# Shaping an antibody around a helical methionine

A methionine sits on a helix of our target, offering a flexible, greasy side chain for an antibody to pack against. The target is a Rhizobium protein annotated as a glycine/D-amino acid oxidase-like deaminating enzyme, and this sequence may be just one domain of it.

Target: MALHLWTKPVTVEARATGGRIRIPSPDRALEYMMNEWPTLEEGQAYKEAKQAMLDAAEGNIDPESARQAFIAALEEGEVYVFDK

Starting antibody Fv: VH: EVQLQESGPSLVKPSQTLSLTCSVTGDSIIGYWWSWIRKFPGNKLEYMGYIKNPRGTIYHPSLKSRISITRDTSKNQYYLQLNSVTTEDTATYYCARRVDEYWGQGTSVTVSS VL: DIVLTQSPATLSVTPGDSVSLSCRASQSIDLFLHWYQQKSHESPRLLIKYALLQQSGIPSRFSGSGSGTDFTLSINSVETEDFGMYFCQQVFDHEFTFGGGTKLEIK

The two are predicted to dock like this:
Amino acid sequence: MALHLWTKPVTVEARATGGRIRIPSPDRALEYMMNEWPTLEEGQAYKEAKQAMLDAAEGNIDPESARQAFIAALEEGEVYVFDK
Amino acid sequence: EVQLQESGPSLVKPSQTLSLTCSVTGDSIIGYWWSWIRKFPGNKLEYMGYIKNPRGTIYHPSLKSRISITRDTSKNQYYLQLNSVTTEDTATYYCARRVDEYWGQGTSVTVSS
Amino acid sequence: DIVLTQSPATLSVTPGDSVSLSCRASQSIDLFLHWYQQKSHESPRLLIKYALLQQSGIPSRFSGSGSGTDFTLSINSVETEDFGMYFCQQVFDHEFTFGGGTKLEIK
């Protein structure tokens, strides 16, 4: 498994602690979605983003396309994103 | 390093409530999903449910009427409560961080008269 | 409900053999399947995440393949420490269902 970093990480709010979480890669994004996601509601953008993170980790899609899919899931889940 | 440790009774009588504690060290429980899993005699695993916060719980449909998972962030612990147990609830119970590598060692619980 | 069917139930081999363990899902779960090893009286040990991603510290002889409904855990050149139970787990929906397991035992 190769680590693929986004040139521009995604920084999100951490509602439970009041801090920020820096998400620099599709692998970390998938971990966040699976283990740290703030709600139980998983809409269409969430489902698409999960697949996009796996596809990017395997080199099957463009990393920036995966990053945008992740941001769309965060927006669907009403998680504030810093520095889009 | 995150470590999980189950504690509670090893013997419970039918119709009573099984109560277990998972103590988490090495990191705060805040911000993650935490689960209970059990392994029956015969090597069958059942994912019982998980919790992130007081309003964020999910339970296996077959247990929904009698299971409760709660947490105490000041003690860095989370809990399983299973009501109205029968001999079919005899199992080894594990706490784990949801879909992750961090599992407790498990605690054996026998439901018997 | 998603049902995972593991086969065979028991697999008897000699150390050095290469083996494949099967997990079949009742509906497509894309890549959302994990593999665990569990030895007697131990907690499950995560081997493979998301069908394909070997965990840090897991020997390279373990590999995962498949997607959709058909998944395989491969062990190249089984070693004596590999004997035990193997479980697949779907992480596609909220139930996180386990398969029934495959026992890998010495012939």
């Amino acid at each position: 498994m190769a680590l693929h970093l986004w040139t521009k990480p995604v920084t999100v709010e951490a509602r439970a602690t009041g801090g920020r979480i820096r998400i620099p890669s599709p692998d970390r994004a998938l971990e966040y979605m699976m283990n740290e996601w703030p709600t139980l509601e998983e809409g269409q953008a969430y489902k698409e983003a999960k697949q996009a993170m796996l596809d990017a980790a395997e080199g099957n899609i463009d990393p920036e396309s995966a990053r945008q899919a992740f941001i769309a899931a965060l927006e669907e889940g009403e998680v504030y994103v810093f520095d889009k | 390093e995150v470590q999980l440790q189950e504690s509670g009774p090893s013997l419970v009588k039918p119709s009573q409530t099984l109560s277990l504690t998972c103590s988490v060290t090495g990191d705060s429980i805040i911000g993650y999903w935490w689960s209970w899993i059990r392994k029956f005699p015969g090597n069958k695993l059942e994912y019982m449910g998980y919790i992130k916060n007081p309003r964020g719980t999910i339970y296996h449909p077959s247990l929904k009427s009698r299971i409760s998972i709660t947490r105490d962030t000041s003690k860095n612990q989370y809990y399983l409560q299973l009501n109205s147990v029968t001999t079919e609830d005899t199992a080894t119970y594990y706490c784990a961080r949801r879909v992750d590598e961090y599992w407790g060692q498990g605690t054996s619980v026998t439901v018997s008269s | 409900d998603i049902v995972l069917t593991q086969s065979p139930a028991t697999l008897s081999v000699t150390p050095g053999d290469s083996v494949s363990l099967s997990c079949r899902a009742s509906q497509s779960i894309d890549l959302f399947l994990h593999w665990y090893q569990q030895k007697s009286h131990e907690s499950p040990r995560l081997l493979i995440k998301y069908a394909l991603l070997q965990q840090s510290g897991i020997p390279s002889r373990f590999s995962g393949s498949g997607s959709g409904t058909d998944f395989t855990l491969s062990i190249n050149s089984v070693e004596t420490e590999d004997f035990g139970m193997y479980f697949c787990q779907q992480v596609f929906d909220h139930e996180f269902t386990f398969g029934g397991g495959t026992k890998l035992e010495i012939k």

Nothing here has been made or tested in a lab: all structures and binding effects are predictions. Antibody residues are marked VH or VL and numbered sequentially along each chain, while unmarked residues belong to the target. Each round modifies the best design so far and is compared with it.

## Round 1: VH Asp100Leu

Problem: VH Asp100, in CDR-H3, lies near the like charge of Glu31. What does an uncharged leucine do here?

Solution: The variant is predicted to bind more weakly and is dropped. It has no reliable pose, so the cause is unclear, but removing an apparent repulsion is evidently not enough.

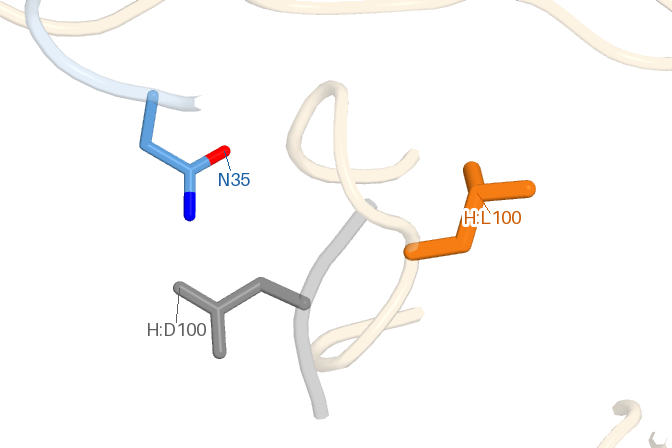
VH Asp100Leu beside Asn35, with the old side chain in gray, the new one in orange and target residues in blue. Throughout, dashed lines are the polar contacts of just the one model drawn; the text counts only contacts that most of the models share.

## Round 2: VH Arg98Lys

Problem: VH Arg98, in CDR-H3, hydrogen-bonds to the backbone of Met34, our methionine. Can lysine stand in?

Solution: Predicted affinity is essentially unchanged, and arginine stays. Lysine makes the same hydrogen bond and also packs against Met34, so either long, positive side chain seems to serve in this setting.

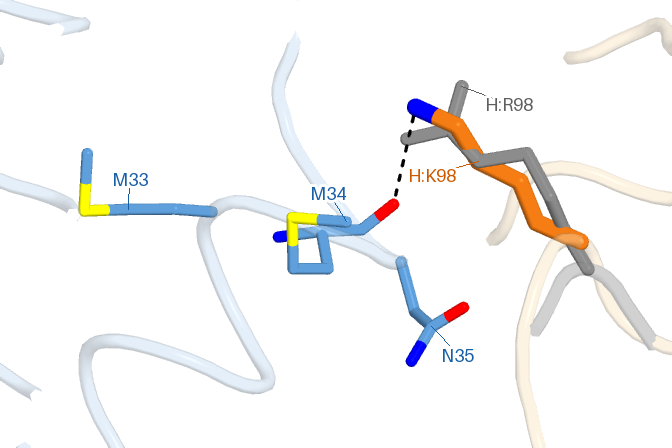
VH Arg98Lys with Met33, Met34 and Asn35.

## Round 3: VL Leu31Asp

Problem: VL Leu31, in CDR-L1, rests against Leu54. How does a short, acidic residue compare?

Solution: Predicted affinity falls, and leucine remains. The model cannot place this variant with confidence. Aspartate plausibly gives up hydrophobic contact while bringing negative charge toward a helix that carries Asp55 and Glu58.

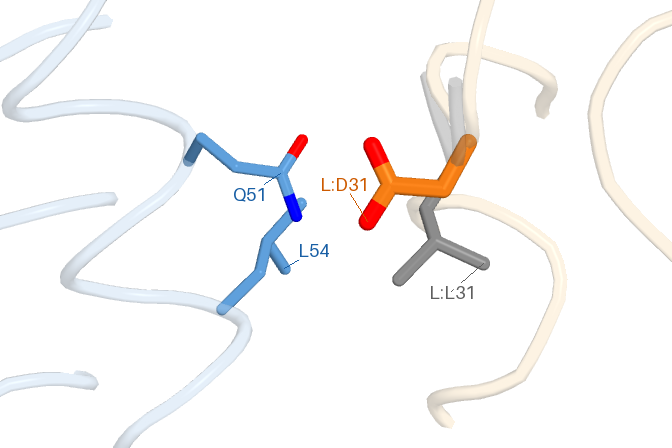
VL Leu31Asp near Gln51 and Leu54, with the variant laid onto the earlier pose.

## Round 4: VH Gly31Glu

Problem: VH Gly31, in CDR-H1, only grazes Asn35 and Glu36. What happens when it gains an acidic side chain?

Solution: This design is predicted to bind more weakly and is set aside. Its pose is uncertain. Glutamate might crowd the site, repel Glu36 or restrict a backbone that needs glycine's freedom.

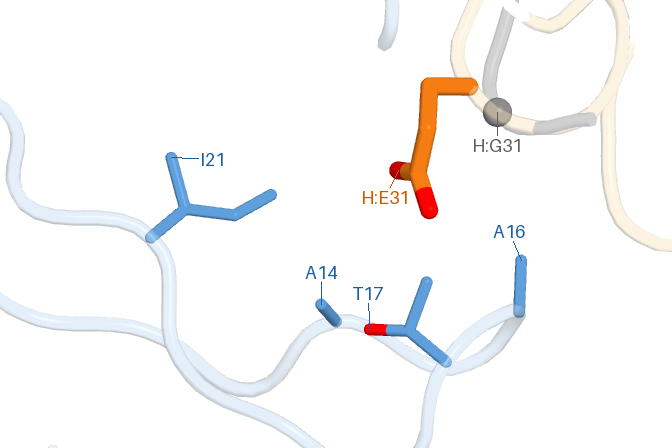
VH Gly31Glu with Ala14, Ala16, Thr17 and Ile21.

## Round 5: VL Tyr50Val

Problem: VL Tyr50, in CDR-L2, lies across Leu30, Met34 and Leu54. Does the smaller valine suit this hydrophobic patch?

Solution: With valine, predicted affinity falls, so tyrosine stays. No dependable pose emerges, but a short, branched side chain probably cannot span the surface that the ring covers.

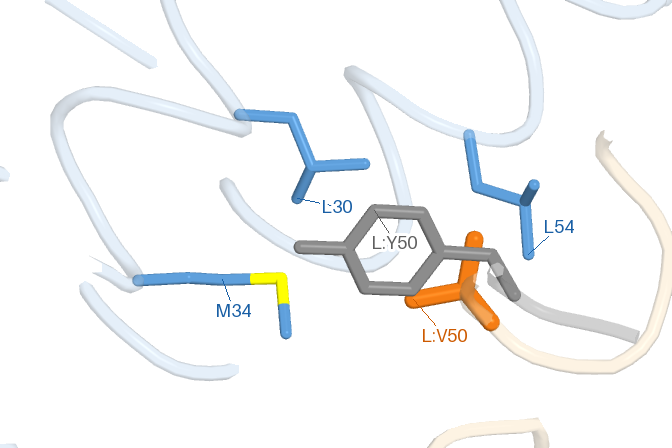
VL Tyr50Val with Leu30, Met34 and Leu54.

## Round 6: VH Arg97Thr

Problem: VH Arg97, at the base of CDR-H3, makes no lasting contact with the target. Does changing it to threonine matter?

Solution: The variant is predicted to bind more weakly, has no trustworthy pose and is discarded. Contacts do not explain this, though arginine may help shape the loop.

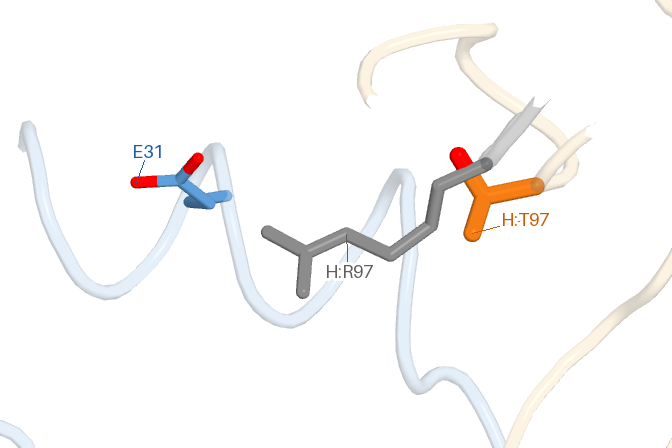
VH Arg97Thr with Glu31.

## Round 7: VH Tyr32Phe, VH Gly56Gln and VL Phe32Gln

Problem: VH Tyr32 in CDR-H1 packs against Glu36, VH Gly56 in CDR-H2 brushes Leu40, and VL Phe32 in CDR-L1 leans on Lys50 and Leu54. How do phenylalanine and two glutamines fare together?

Solution: Predicted affinity falls, and none is kept. Losing the VL ring could cost hydrophobic packing, but with an unresolved pose and simultaneous changes, no single substitution can be blamed.

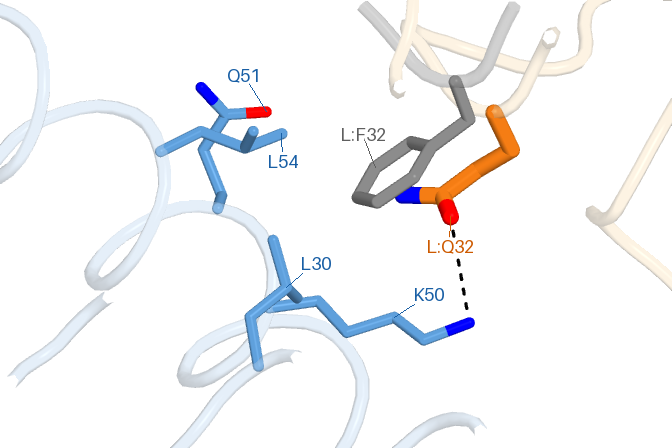
VL Phe32Gln with Leu30, Lys50, Gln51 and Leu54.

## Round 8: VL Leu31Arg

Problem: Back in CDR-L1, VL Leu31 still touches Leu54. What does a long, positive side chain do here?

Solution: The antibody is predicted to bind much more tightly and becomes the best design so far. Arginine retains the packing on Leu54 and forms salt bridges with Asp55 and Glu58. Its hydrocarbon stem apparently does leucine's job while its tip reaches the acids. That charge matching also fits the result with aspartate.

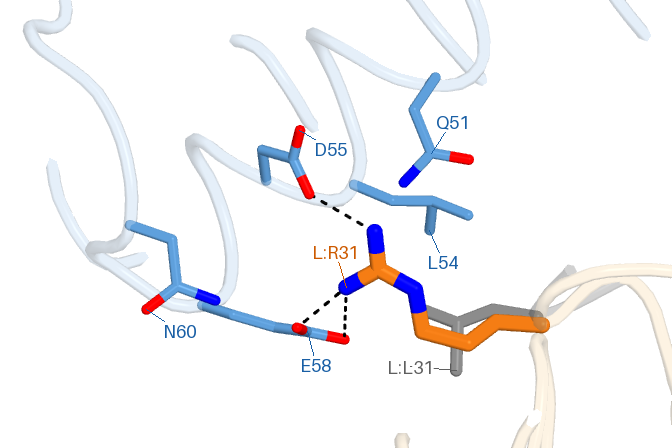
VL Leu31Arg with Leu54, Asp55 and Glu58.

## Round 9: VH Val99Asn

Problem: VH Val99, in CDR-H3, packs against Met34. How does a polar residue of similar size compare?

Solution: Predicted affinity rises, and asparagine is carried forward. It still touches Met34, and its amide adds a hydrogen bond to Asn35, a likely source of the gain.

CDR-H1 shifts too. Arg15 gains a salt bridge with VH Asp27 and hydrogen bonds with VH Tyr32 and the VH Ile30 backbone, while VH Trp33 loses its contacts with Asn35 and its hydrogen bond to the Trp37 backbone. The benefit may therefore be partly indirect.

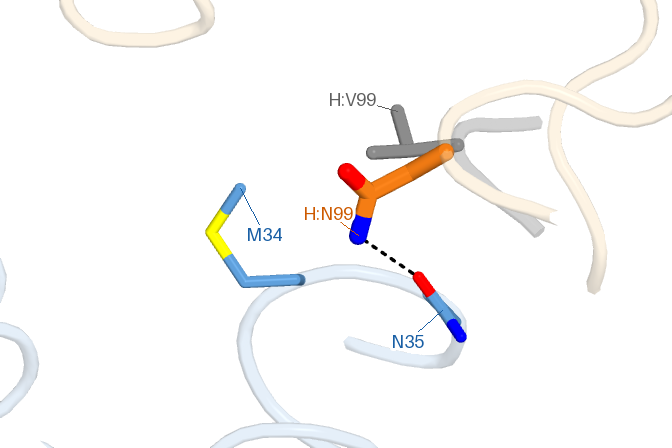
VH Val99Asn with Met34 and Asn35.

## Round 10: VH Pro54Thr

Problem: VH Pro54, in CDR-H2, has no persistent target contact. What follows if threonine replaces its rigid ring?

Solution: Predicted affinity falls sharply, and proline stays. Threonine packs against Pro38 and VH Trp33 meets Trp37, but the salt bridge and hydrogen bonds between CDR-H1 and Arg15 disappear. In this background, the new packing apparently cannot make up for them.

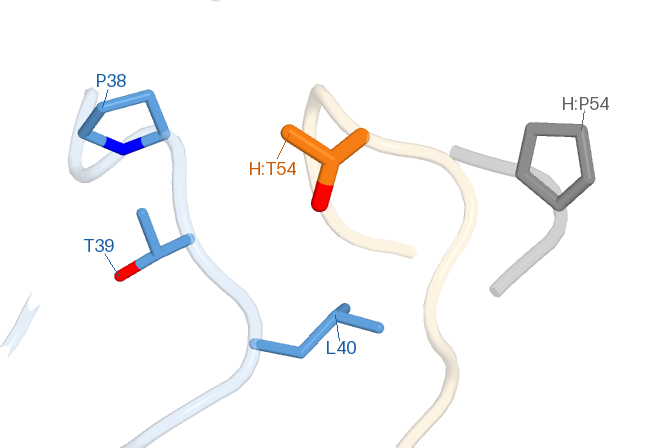
VH Pro54Thr with Pro38, Thr39 and Leu40, with the old binder laid onto the new pose.

## Round 11: VH Tyr32Ile

Problem: VH Tyr32 now hydrogen-bonds to Arg15 and packs against both Arg15 and Glu36. Can isoleucine fill the role?

Solution: This variant is predicted to bind far more weakly and is dropped. Isoleucine merely skims Asn35, and VH Asp27 and VH Ile30 lose their bonds to Arg15. VH Trp33 picks up packing on Asn35 but loses a hydrogen bond to Glu41. Tyrosine's reach and hydroxyl probably hold this arrangement together.

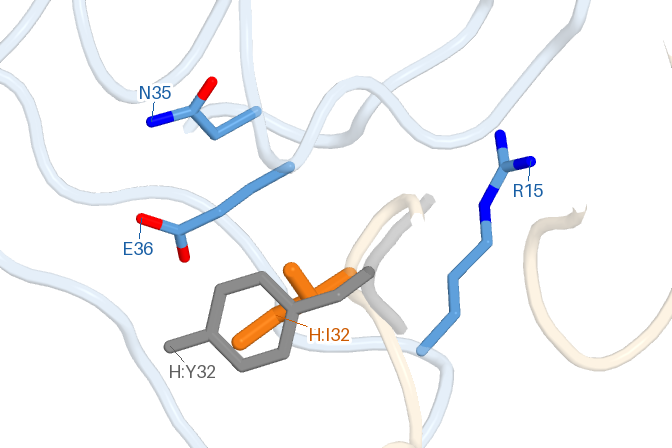
VH Tyr32Ile with Arg15, Asn35 and Glu36.

## Round 12: VH Ser28Phe

Problem: VH Ser28, in CDR-H1, sits just within reach of Arg15. What does an aromatic ring do there?

Solution: Predicted affinity falls, so serine is retained. Phenylalanine finds no stable partner, and the VH Ile30 backbone loses its hydrogen bond to Arg15. The bulk may disturb the loop without offering anything in return.

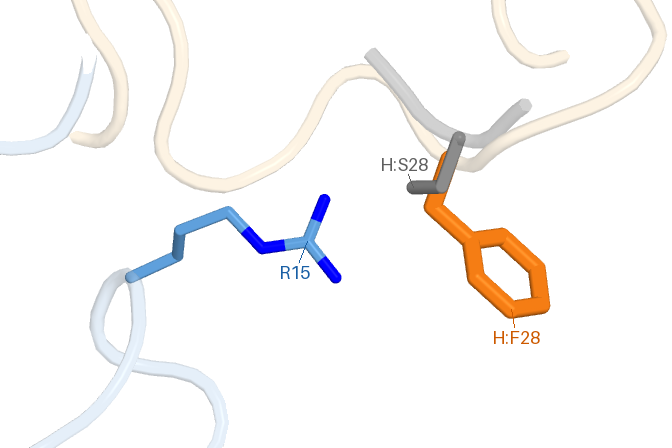
VH Ser28Phe with Arg15.

## Round 13: VH Trp33Asp, VH Pro54Thr and VL Phe92Asp

Problem: VH Trp33 in CDR-H1 packs against and hydrogen-bonds to Glu41, VH Pro54 has no regular partner, and VL Phe92 in CDR-L3 hardly reaches Lys50. What do two aspartates and a threonine do together?

Solution: The combination is predicted to bind more tightly, and all three substitutions join the best design so far. VL Asp92 forms a salt bridge and a backbone hydrogen bond with Lys50. VH Thr54 packs against Arg15, Ala16 and Pro38 and hydrogen-bonds to the Pro38 backbone. VH Lys52 gains packing on Thr39 and Leu40, and VH Asn53 on Ala16, while VH Asp33 only grazes Asn35.

CDR-H1 again loses its bonds to Arg15, but this time CDR-H2 and CDR-L3 may compensate. Perhaps removing the tryptophan lets CDR-H2 settle closer. Threonine alone lowers predicted affinity, so context matters, and the credit belongs to the set.

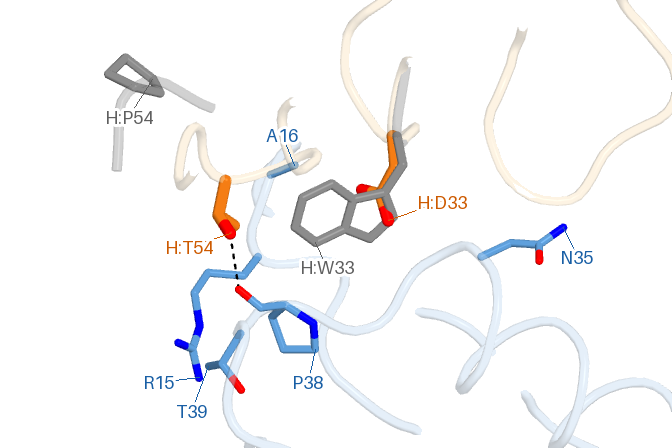
VH Pro54Thr and VH Trp33Asp with Arg15, Ala16, Asn35, Pro38 and Thr39, with the old binder laid onto the new pose.

## Round 14: VL Asp92Tyr

Problem: VL Asp92 engages Lys50 through both its backbone and its charge. How does tyrosine compare?

Solution: Predicted affinity falls steeply, and aspartate stays. The backbone hydrogen bond survives, but the salt bridge goes, as does the packing of VH Thr54 on Arg15. Since neither aromatic residue seen here can pair with the charge of Lys50, the acid is probably what counts.

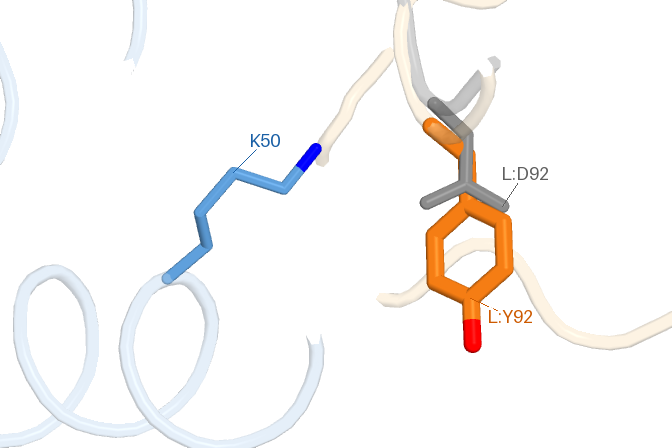
VL Asp92Tyr with Lys50.

## Round 15: VH Arg98Lys

Problem: VH Arg98 now only brushes Met34 and Asn35. What does lysine do in this setting?

Solution: Here the swap is predicted to bind much more weakly, and it is not kept. Lysine hydrogen-bonds to the Met34 backbone, as in round 2, but VL Phe32 loses its packing on Met34. That loss may contribute, although the contacts do not fully explain why a once neutral substitution now costs so much.

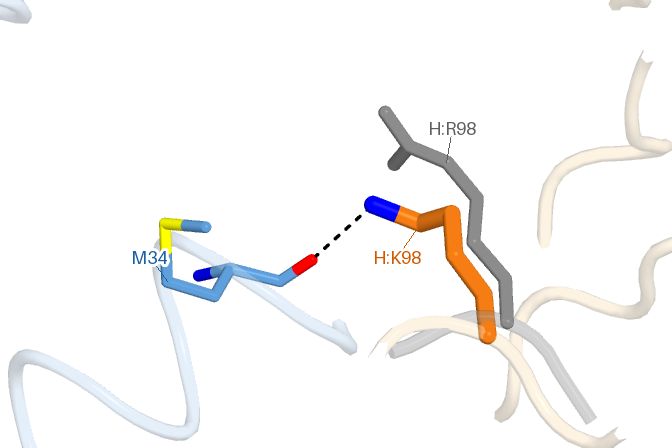
VH Arg98Lys with Met34.

## Round 16: VH Arg55Gly, VH Thr57Ser and VH Arg98Lys

Problem: In CDR-H2, VH Arg55 has no consistent contact and VH Thr57 lightly touches Leu40, while VH Arg98 skims Met34 and Asn35. What happens with glycine, serine and lysine together?

Solution: Predicted affinity falls a long way, and the set is discarded. Glycine and serine make no lasting contacts, and lysine again bonds to the Met34 backbone. VL His94 gains a hydrogen bond to Glu42, but VL Phe32 leaves Met34 and Gln51, and VH Thr54 leaves Arg15. Lysine alone causes a large drop, so the other substitutions are hard to judge.

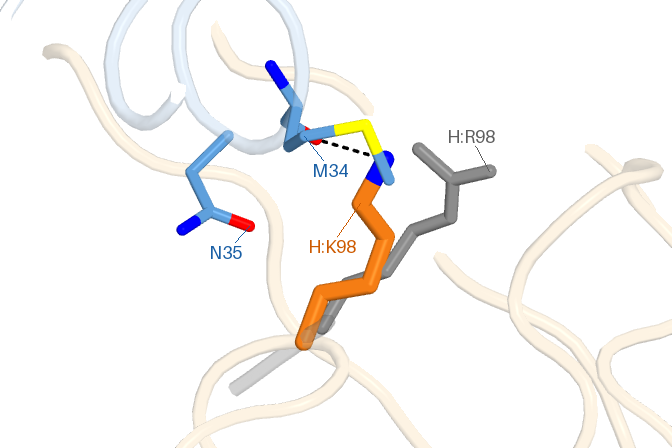
VH Arg98Lys with Met34 and Asn35.

## What this target wants

The best design overall comes from round 13 and carries VH Trp33Asp, VH Pro54Thr, VH Val99Asn, VL Leu31Arg and VL Phe92Asp. It is predicted to bind far more tightly than the starting antibody, with a confidently modelled interface.

Final design: VH: EVQLQESGPSLVKPSQTLSLTCSVTGDSIIGYDWSWIRKFPGNKLEYMGYIKNTRGTIYHPSLKSRISITRDTSKNQYYLQLNSVTTEDTATYYCARRNDEYWGQGTSVTVSS VL: DIVLTQSPATLSVTPGDSVSLSCRASQSIDRFLHWYQQKSHESPRLLIKYALLQQSGIPSRFSGSGSGTDFTLSINSVETEDFGMYFCQQVDDHEFTFGGGTKLEIK

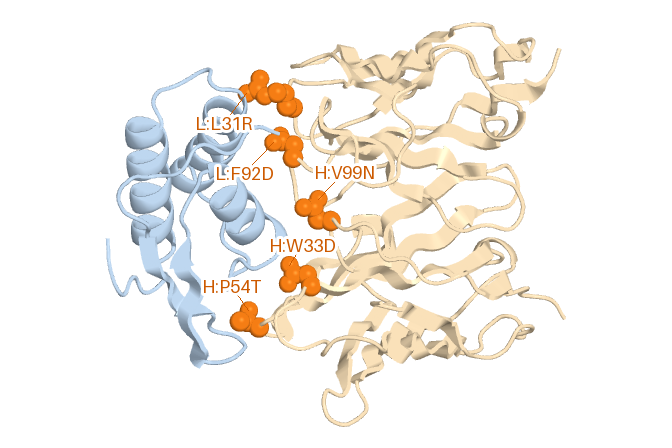
The final complex, with the target in pale blue, the antibody in pale orange and side chains that differ from the start as orange spheres.

The predictions favor broad hydrophobic cover over Leu30, Met34 and Leu54, supplied by the rings of VL Tyr50 and VL Phe32, with VL Val91 also touching Met34. Around that patch they favor complementary polar groups: arginine at VL 31 for Asp55 and Glu58, aspartate at VL 92 for Lys50, and asparagine at VH 99 for Asn35.

On the target's loops, the modelled interface relies on CDR-H2. VH Lys52, VH Asn53 and VH Thr54 hydrogen-bond to the backbone at Trp37 and Pro38, while VH Tyr50 and VH Ile58 pack against Leu40. Threonine at VH 54 is favored only in combination, here with the aspartates at VH 33 and VL 92.

The predictions argue against acids at VL 31 or VH 31, valine at VL 50, tyrosine at VL 92, phenylalanine at VH 28 and, at least while CDR-H1 holds Arg15, isoleucine at VH 32. They also favor keeping VH Arg97, VH Arg98 and VH Asp100, however little these CDR-H3 residues appear to touch.